# Antibody design against a Lactococcus bacteriocin immunity protein

The site on the bacteriocin immunity protein of Lactococcus sp. S-13 poses a problem of mixed chemistry. It is largely helical, with exposed hydrophobic side chains lying among glutamates, an asparagine and a lysine. An antibody Fv has to cover the greasy surface while leaving those polar groups a partner or access to water. All structures and binding outcomes here are computed predictions, not experimental measurements.

Target sequence: MKEEFSMGIFSPSAANFNVGETALLEQLINLILNPETTKDERAALTTAKKALEQKTSVAKVVNDLLNELMLAAVGLKMSPEMKSFYSKLYNNRSALKALETGAAGSTLLFSLFG

Starting Fv: VH: EVQLVQSGGGLVKPGGSLRLSCAASGITFLVLTMSWVRQAPGKGLEWVSVIYLSGYTNYADSVKGRFTISRDNSKNTLYLQMNSLRAEDTAVYYCARRYYDDESDSDSYYWGQGTLVTVSS VL: DIQMTQSPSSLSASVGDRVTITCRASQSIFSYLNWYQQKPGKAPKLLIYAASRLQSGVPSRFSGSGSETEFTLTISSLHPDDFATYYCQQYKSGRPYTFGQGTKVEIK

Here is the predicted structure of the unmutated complex.
Amino acid sequence: MKEEFSMGIFSPSAANFNVGETALLEQLINLILNPETTKDERAALTTAKKALEQKTSVAKVVNDLLNELMLAAVGLKMSPEMKSFYSKLYNNRSALKALETGAAGSTLLFSLFG
Amino acid sequence: EVQLVQSGGGLVKPGGSLRLSCAASGITFLVLTMSWVRQAPGKGLEWVSVIYLSGYTNYADSVKGRFTISRDNSKNTLYLQMNSLRAEDTAVYYCARRYYDDESDSDSYYWGQGTLVTVSS
Amino acid sequence: DIQMTQSPSSLSASVGDRVTITCRASQSIFSYLNWYQQKPGKAPKLLIYAASRLQSGVPSRFSGSGSETEFTLTISSLHPDDFATYYCQQYKSGRPYTFGQGTKVEIK
């Protein structure tokens, strides 16, 4: 049986995000909107955004996204924004996996993308 | 169509308080941020405060500790509580909301009509 | 704070002229830049987001370009409805978000 959310909420999926997840979501949206983002990169970002909205663990979302962005970048130069984003995720992937639930993981995400 | 209707402005003496309201109607998309922006007479735009989807807030240094942004999701309404008002707070105050449309992958910014706040003896 | 500097602060132009307005950021903001149009007594209206993406309903004579620290708004052929003040705004950092000082476009 499907549970319904309150009619007073602005976004059906947004009420359950912590500050770190919200920062990552906004960053994904800004990258999707960036004109320098390629078609393949945008597809990877959109998949990650939907997975996050469906409450897939941040560790899985990050791992899958890094793999997809690596594949999308073959033979193509990443924009400065995409490089910055990729580097932040890649350099912190083990910490995000280790902290994937709780306040520490949210704080790390917010420090990276907030 | 999304409309933002503002209320709560007026004339107040220095040290006084006002509460501004901004009620939204129309289609709901993903609301990323809600903001207050002010414009002193004959001057440019100055960002005052933002509230994020998560409820995290931020303020311009000039209003920190005196102004509080808040929202009531059940009423689709954004508020700005302004305490310890000063003459330099005299401005037209606008609310603004950033919406993202998943289907078209597009941004929209909607603005209220503006509310005049005058702080004078 | 990220400072946004517009030039020129004002300009006079005739209907049909090409108008170019420049906005510079004190540090890289990637493409996190909005352009607004404001007419006297009215709220700002979004023209361009993400530096170069045209808002729905905005005429194609408006265009935006640039990334990192230097950005340009261009009106390819000025219409009577385009006499207004234009603002750039960065949204890379909300600590704080900042606007350029504005560029007033006046009829010659």
């Amino acid at each position: 049986m499907k549970e319904e959310f309150s009619m007073g909420i602005f976004s059906p999926s947004a009420a359950n995000f912590n500050v770190g997840e919200t920062a990552l979501l906004e960053q994904l949206i800004n990258l999707i909107l960036n004109p320098e983002t390629t078609k393949d990169e945008r597809a990877a970002l959109t998949t990650a955004k939907k997975a996050l909205e469906q409450k897939t663990s941040v560790a899985k979302v990050v791992n899958d996204l890094l793999n997809e962005l690596m594949l999308a970048a073959v033979g193509l130069k990443m924009s400065p924004e995409m490089k910055s984003f990729y580097s932040k995720l890649y350099n912190n992937r083990s910490a995000l996996k280790a902290l994937e639930t709780g306040a520490a993981g949210s704080t790390l995400l917010f420090s990276l993308f907030g | 169509e999304v409309q933002l209707v503002q209320s709560g402005g007026g004339l107040v003496k220095p040290g006084g308080s006002l509460r501004l309201s901004c009620a939204a109607s129309g289609i709901t998309f993903l609301v990323l941020t809600m903001s207050w922006v002010r414009q002193a007479p004959g001057k440019g735009l100055e960002w005052v405060s933002v509230i994020y989807l998560s409820g995290y807030t931020n303020y311009a240094d000039s209003v920190k500790g005196r102004f509080t942004i808040s929202r009531d999701n059940s009423k689709n309404t954004l508020y700005l509580q302004m305490n310890s008002l000063r003459a330099e707070d005299t401005a037209v105050y606008y609310c603004a909301r950033r919406y993202y449309d998943d289907e078209s992958d597009s941004d929209s910014y909607y603005w209220g009509q503006g509310t005049l706040v005058t702080v004078s003896s | 704070d990220i400072q946004m500097t517009q030039s020129p602060s004002s300009l006079s132009a005739s209907v049909g002229d090409r108008v170019t307005i420049t906005c510079r950021a004190s540090q890289s903001i990637f493409s996190y830049l909005n352009w607004y149009q404001q007419k006297p007594g009215k709220a700002p209206k979004l023209l361009i987001y993400a530096a170069s993406r045209l808002q729905s309903g905005v005429p194609s004579r408006f265009s935006g370009s640039g990334s990192e620290t230097e950005f340009t708004l261009t009106i390819s052929s000025l219409h009577p409805d385009d006499f207004a003040t234009y603002y750039c705004q960065q949204y890379k950092s909300g600590r704080p978000y900042t606007f350029g000082q504005g560029t007033k476009v006046e009829i010659k």

Heavy- and light-chain residues carry the prefixes H: and L: and are numbered sequentially along each chain; residues without a prefix belong to the target.

In the starting model, CDR-H2 lies against Val19, Thr22 and Phe110. CDR-H3 covers Ile29, Ile32 and Leu33 and forms salt bridges from H:Arg98 to Glu26 and from H:Asp102 to Lys49. The light chain reaches Asn30, Pro35, Pro80 and Glu81. Each variant is built on and compared with the working design, meaning the best one so far.

## 1. H:Asp107Glu

H:Asp107Glu lowers predicted affinity. This CDR-H3 residue rests against Leu33 with either side chain, so the extra methylene finds no new partner, while framework residue L:Glu68 loses contact with Pro80. These small differences do not clearly explain the fall. The working design keeps aspartate.

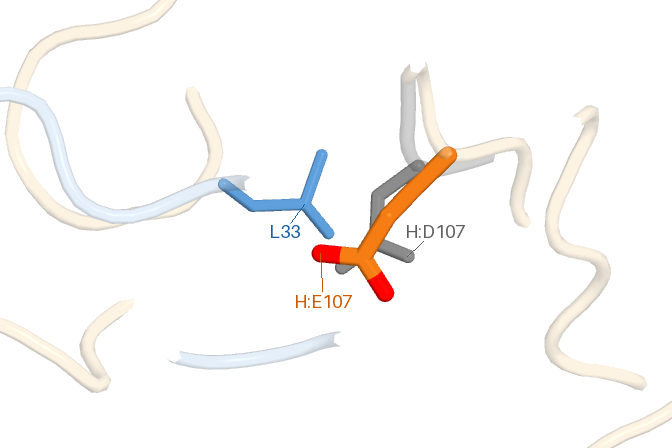
H:Asp107Glu beside Leu33, with the old side chain in gray, the new one in orange and the target in blue. The close-ups each come from a single predicted structure, whose polar contacts are dashed; the text goes by what most predictions agree on, which may be fewer bonds.

## 2. H:Ser54Val

With H:Ser54Val, predicted affinity falls. The CDR-H2 serine touches Val19 and Thr22, whereas valine leaves Thr22 for Phe17, Asn18 and Val19. L:Tyr91 also picks up Asn30. The added hydrophobic contact does not pay, perhaps because a larger side chain fits poorly beside Thr22. Serine stays.

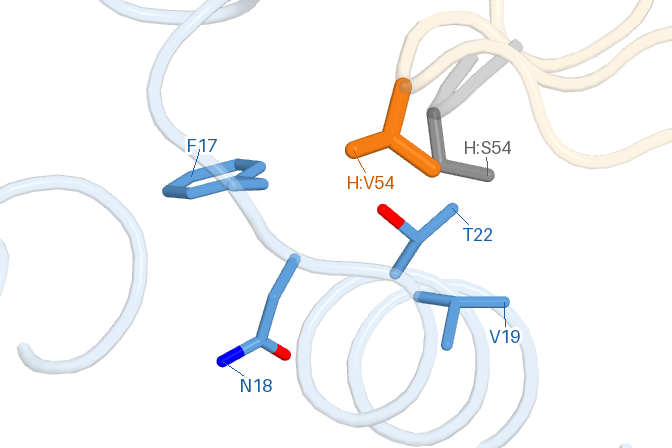
H:Ser54Val with Phe17, Asn18, Val19 and Thr22.

## 3. H:Thr33Ser/H:Asp102Ile/L:Ser52Gly

Predicted affinity falls for H:Thr33Ser/H:Asp102Ile/L:Ser52Gly. In CDR-H3, isoleucine gives up the salt bridge to Lys49 and finds nothing in its place, though it removes a negative charge near Glu53. H:Ser33 loses threonine's faint contact with Glu26, and L:Gly52 grazes Pro35 as serine does. Depriving Lys49 of a polar partner is a plausible cost, but the mutations cannot be separated. None is kept.

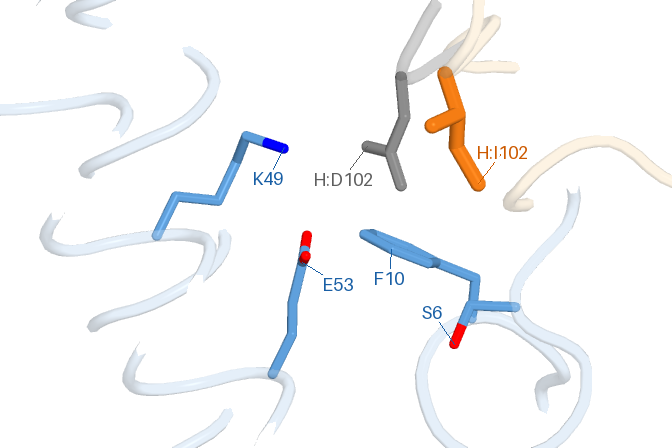
H:Asp102Ile with Ser6, Phe10, Lys49 and Glu53.

## 4. H:Tyr100Glu

H:Tyr100Glu brings a steep fall in predicted affinity. The CDR-H3 tyrosine covers Ile29 and Leu33. Glutamate keeps Ile29 and forms a salt bridge with Lys49, but abandons Leu33 and sits near the similarly charged Glu53. CDR-H2 contacts rearrange, H:Asp105 leaves Ile32, and L:Tyr32 loses its hydrogen bond to Glu81. An ion pair seems a poor trade for a ring over this hydrophobic patch, and tyrosine is retained.

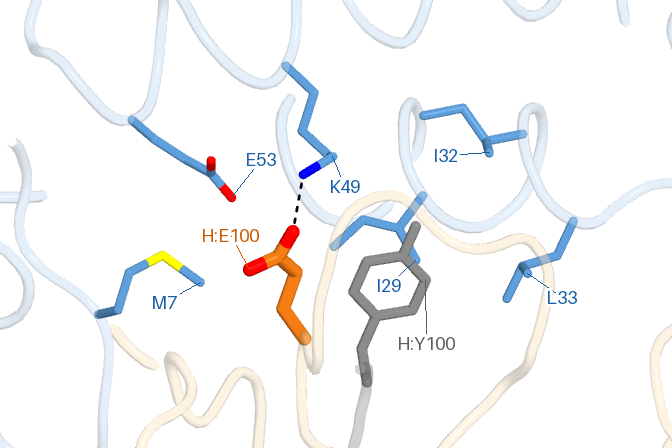
H:Tyr100Glu with Ile29, Ile32, Leu33, Lys49 and Glu53.

## 5. H:Tyr56His

Predicted affinity rises with H:Tyr56His. The CDR-H2 histidine preserves tyrosine's contact with Phe110 and also reaches Val19, although L:Arg53 loses a hydrogen bond to the Leu33 backbone. The smaller ring may settle more easily between these hydrophobic residues. This variant becomes the working design.

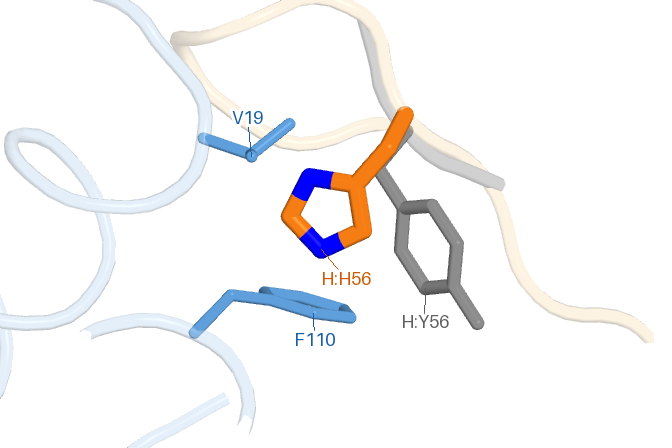
H:Tyr56His with Val19 and Phe110.

## 6. H:Gly26Asn/H:Ser54Asn/L:Arg95Lys

H:Gly26Asn/H:Ser54Asn/L:Arg95Lys sharply lowers predicted affinity. H:Asn54 still touches Thr22 but lacks serine's Val19 contact and backbone hydrogen bond to Thr22. In CDR-L3, lysine loses arginine's hydrogen bond to the Gly114 backbone. Neither glycine nor asparagine at H:26 engages the target. The Fv moves, separating H:Leu53 from Phe17 and H:Tyr100 from Lys49. The losses probably add up, with no single mutation clearly responsible, and the set is discarded.

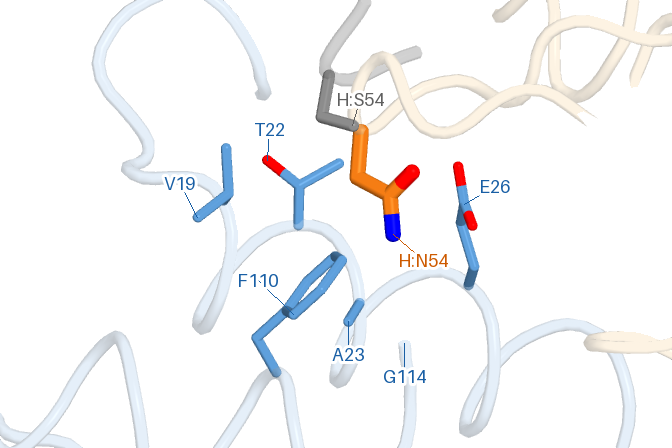
H:Ser54Asn with Val19, Thr22, Ala23 and Glu26, the old binder superposed on the new pose.

## 7. H:Asp107Glu/L:Gly94Tyr

For H:Asp107Glu/L:Gly94Tyr, predicted affinity rises. Where the CDR-L3 glycine makes no lasting contact, tyrosine hydrogen-bonds to Glu26 and lies against Glu26, Phe110 and Gly114. A ring with a hydroxyl suits a spot that is part aromatic and part acidic. H:Glu107 now only brushes Leu33.

The Fv resettles, with CDR-H2 trading Phe17 and Val19 for hydrogen bonds from the H:Leu53 and H:Ser54 backbone to Glu26. H:Asp107Glu alone is unfavorable in variant 1, which hints at the tyrosine, but that mutation is not tested separately. Both enter the working design.

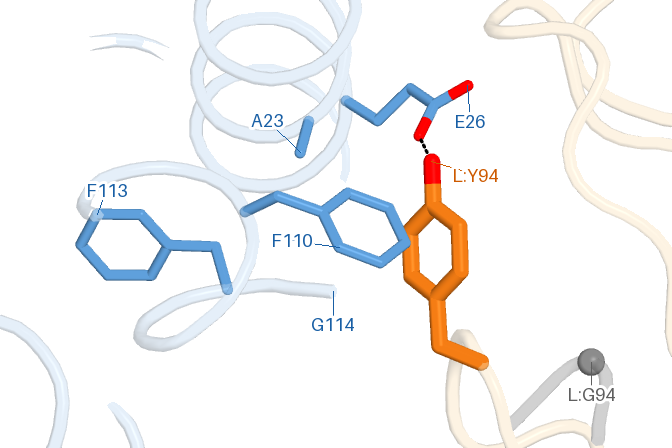
L:Gly94Tyr with Ala23, Glu26, Phe110, Phe113 and Gly114.

## 8. H:Ile27Tyr/H:Asp102Phe

Predicted affinity falls heavily with H:Ile27Tyr/H:Asp102Phe, and the Fv can no longer be placed reliably. In the working design, H:Ile27 of CDR-H1 is off the interface and H:Asp102 pairs with Lys49. Phenylalanine cannot form that salt bridge, but the new contacts are unknown and either mutation could be responsible. Both are dropped.

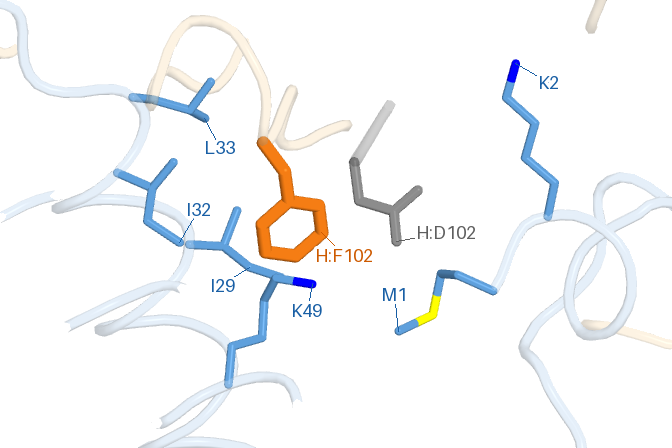
H:Asp102Phe with Ile29, Ile32, Leu33 and Lys49, the variant superposed on the earlier design's pose.

## 9. L:Pro96Leu

L:Pro96Leu makes predicted affinity fall. Neither side chain at this CDR-L3 position holds a target contact. Elsewhere, H:Ser54 regains Val19 but loses its backbone hydrogen bond to Glu26, and L:Glu68 moves away from Glu36. The effect appears indirect, possibly through loop shape, and the working design is unchanged.

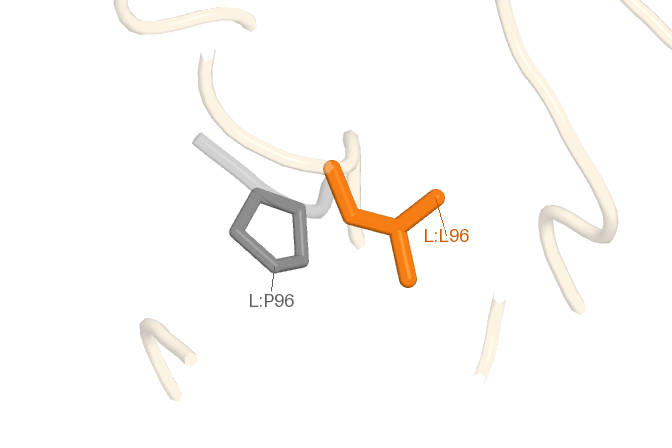
L:Pro96Leu, with no target residue near enough to draw.

## 10. H:Val31Ile/H:Ser54Leu

A large fall in predicted affinity follows H:Val31Ile/H:Ser54Leu, and the modelled binding position becomes uncertain. Beforehand, H:Val31 of CDR-H1 skims Gly8, while H:Ser54 touches Thr22 and bonds to Glu26 through its backbone. Crowding at H:54 would agree with the valine and asparagine variants, but remains a guess without a dependable structure. Neither mutation is adopted.

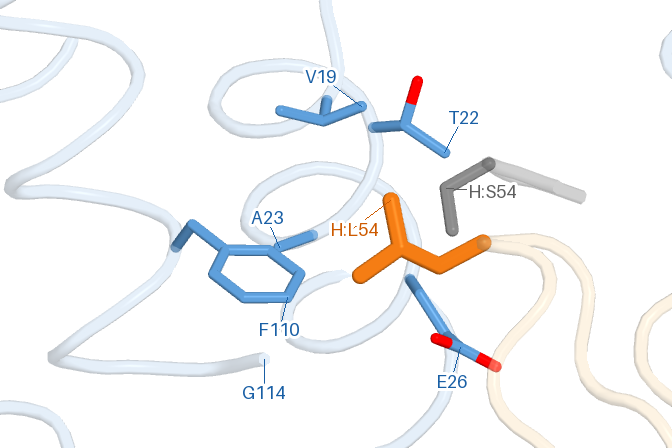
H:Ser54Leu with Val19, Thr22, Ala23 and Glu26.

## 11. H:Met34Glu/H:Asp102Glu/H:Glu103Asp

H:Met34Glu/H:Asp102Glu/H:Glu103Asp lowers predicted affinity. H:Glu102 keeps the Lys49 salt bridge and also leans on that lysine, but brings its charge near Glu53. H:34 and H:103 stay off the target, though H:34 normally points into the antibody core, where charge is costly. The Fv is displaced: H:Leu53 gains Pro12, and CDR-H2 loses its backbone bonds to Glu26. Any of these effects could contribute, and the set is not kept.

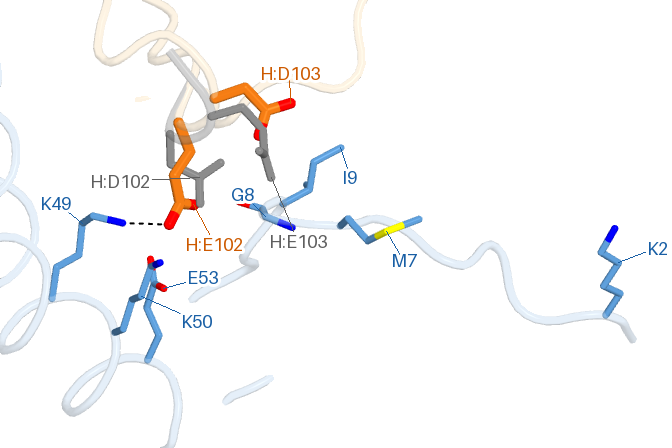
H:Asp102Glu/H:Glu103Asp with Met7, Lys49, Lys50 and Glu53.

## 12. H:Val31Ile/H:Asp102Ser

Predicted affinity falls with H:Val31Ile/H:Asp102Ser. Isoleucine reaches Phe10 where valine only skims Gly8, but serine reduces the Lys49 salt bridge to a glancing contact. L:Tyr94 gains Phe113 and loses its packing against Glu26. The new hydrophobic contacts apparently fail to offset these losses, though neither mutation is isolated. The working design stands.

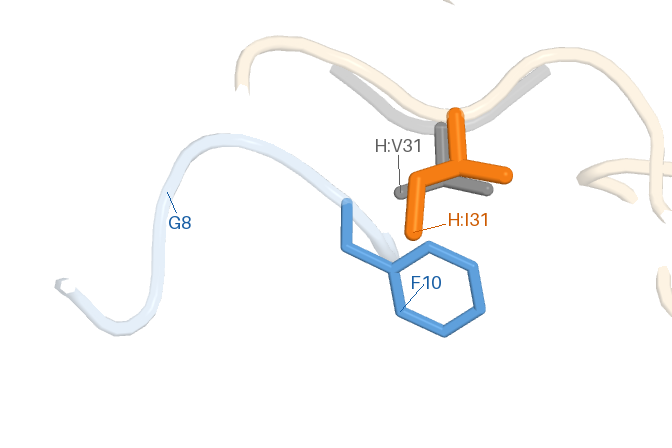
H:Val31Ile with Gly8 and Phe10.

## 13. H:Tyr100Ile/H:Asp105Ser

With H:Tyr100Ile/H:Asp105Ser, predicted affinity falls a long way. Isoleucine still meets Ile29 and Leu33, but H:Ser105 only brushes Ile32 and Leu33, whereas aspartate sits firmly against Ile32. The Fv slides, taking H:Leu53 off Thr22 and Glu26 and CDR-H2 toward Phe17, Asn18 and Val19. Shrinking both CDR-H3 side chains may loosen the whole interface. Both are set aside.

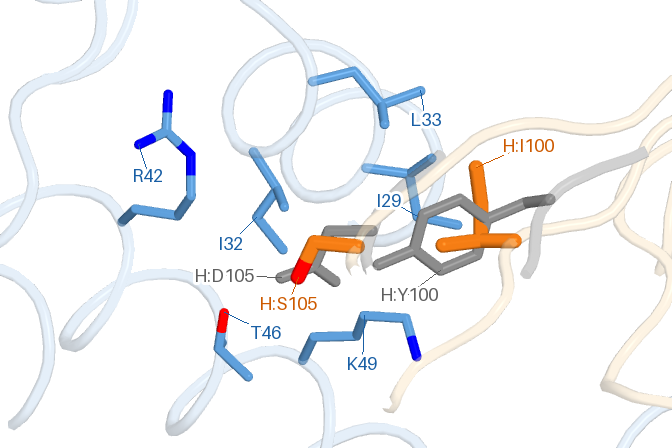
H:Tyr100Ile/H:Asp105Ser with Ile29, Ile32, Leu33 and Lys49.

## 14. H:Thr57Ile/H:Tyr109Trp/L:Pro96Leu

H:Thr57Ile/H:Tyr109Trp/L:Pro96Leu raises predicted affinity. These positions, in CDR-H2, CDR-H3 and CDR-L3, make no lasting target contact before or after. The Fv nevertheless repositions: H:Leu53 gains Pro12, L:Ala50 gains Pro35, and L:Tyr32 hydrogen-bonds to the Asn30 backbone. Hydrogen bonds from H:Ser54 to Glu26, L:Arg53 to Leu33 and L:Ser93 to Asn30 disappear.

The larger side chains may change how the loops are supported, but the contacts do not settle the cause. Since L:Pro96Leu alone is unfavorable in variant 9, the gain seems to need at least one heavy-chain mutation. All three are carried forward.

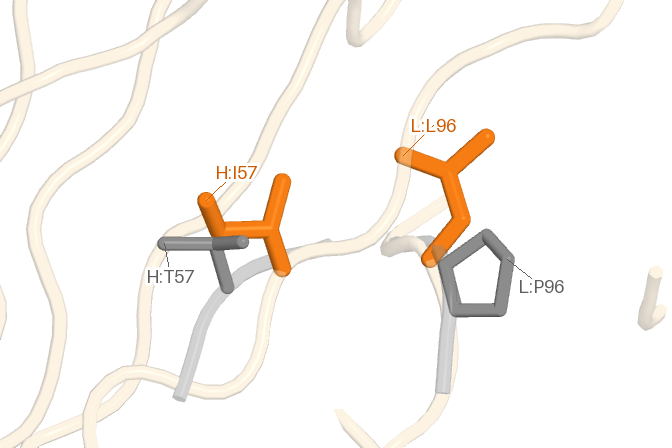
H:Thr57Ile/L:Pro96Leu, with no target residue in drawing range.

## 15. H:Ser54Met/L:Phe30Glu

Predicted affinity falls sharply for H:Ser54Met/L:Phe30Glu. Methionine extends serine's Thr22 contact to Val19, Ala23 and Phe110. In CDR-L1, glutamate gives up phenylalanine's packing against Pro80 and Glu81 and sets its own negative charge beside Glu81. As the Fv moves, H:Asn73 meets Ile9, but H:His56 leaves Phe110 and H:Leu53 loses Pro12 and its bond to Glu26. Crowding and repulsion are both plausible, and neither mutation is retained.

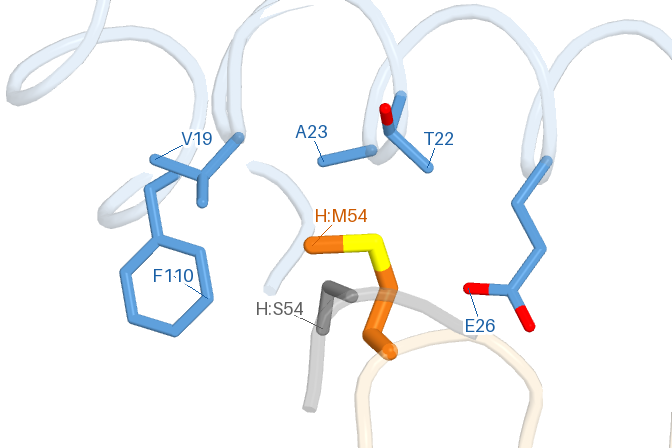
H:Ser54Met with Val19, Thr22, Ala23, Glu26 and Phe110.

## 16. H:Tyr100Ile

On its own, H:Tyr100Ile lowers predicted affinity. Tyrosine spans Ile29, Leu33 and Lys49 in the working design, while isoleucine holds only Ile29. The Fv also moves, and H:Leu53 loses Pro12. Taken with variants 4 and 13, this suggests that the position needs the ring's breadth as well as hydrophobicity. Tyrosine stays.

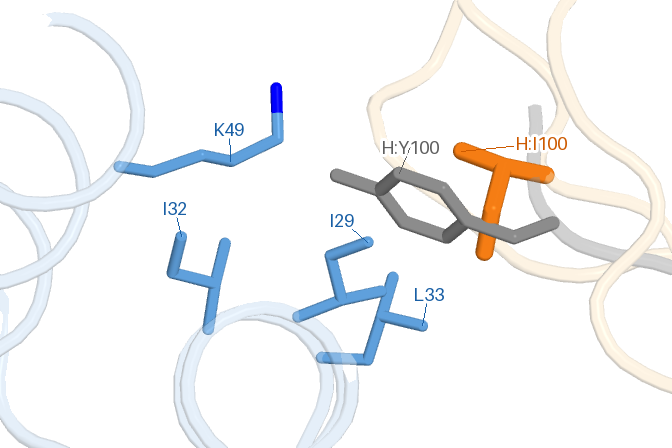
H:Tyr100Ile with Ile29, Ile32, Leu33 and Lys49.

## 17. H:Asp102Thr

H:Asp102Thr leaves predicted affinity essentially level. Threonine replaces the Lys49 salt bridge with a hydrogen bond, touches Phe10 and removes the charge near Glu53. H:Asp105 takes over the salt bridge, H:Tyr100 switches from packing against Lys49 to hydrogen-bonding with it, and H:Ser54 regains its backbone bond to Glu26. Lys49 thus keeps polar partners, which may explain the tolerance. The working design retains aspartate.

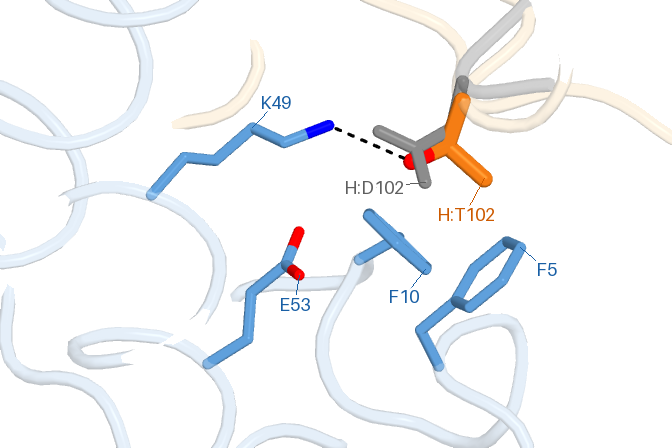
H:Asp102Thr with Phe5, Phe10, Lys49 and Glu53.

## The final design

The best design is variant 14, which carries H:Tyr56His/H:Thr57Ile/H:Asp107Glu/H:Tyr109Trp/L:Gly94Tyr/L:Pro96Leu. Its predicted affinity is far above that of the starting Fv, and its interface is modelled with confidence.

Final Fv: VH: EVQLVQSGGGLVKPGGSLRLSCAASGITFLVLTMSWVRQAPGKGLEWVSVIYLSGHINYADSVKGRFTISRDNSKNTLYLQMNSLRAEDTAVYYCARRYYDDESDSESWYWGQGTLVTVSS VL: DIQMTQSPSSLSASVGDRVTITCRASQSIFSYLNWYQQKPGKAPKLLIYAASRLQSGVPSRFSGSGSETEFTLTISSLHPDDFATYYCQQYKSYRLYTFGQGTKVEIK

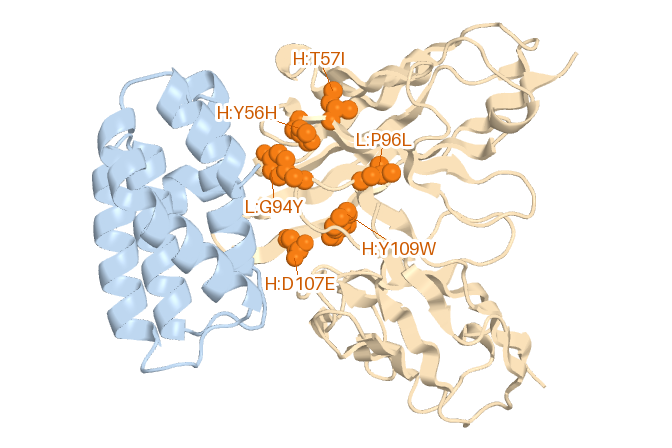
The final complex, with the target in pale blue, the binder in pale orange and side chains that differ from the start as orange spheres.

## What this target wants from a binder

The predictions favor aromatic rings over the hydrophobic patches. H:Tyr100 covers Ile29 and Leu33, and both glutamate and isoleucine do worse there. At H:56, histidine is preferred to tyrosine against Phe110. The best design also places L:Tyr94 against Phe110 and L:Phe30 against Pro80 and Glu81, although neither position is varied alone.

The modelled polar contacts center on Glu26, Asn30 and Lys49. Glu26 takes hydrogen bonds from L:Tyr94 and the H:Leu53 backbone, and Asn30 bonds with H:Arg98 and L:Tyr32. Lys49 appears to want a polar partner, with aspartate and threonine at H:102 doing about equally well.

The predictions argue against enlarging H:Ser54, since every variant that does so falls, even when it adds contacts. They also counsel caution with hydrophobic residues at H:102 and new glutamates near Glu53 or Glu81, though much of that evidence comes from combined mutations. Positions off the interface can move predicted affinity either way, and are best judged in combination.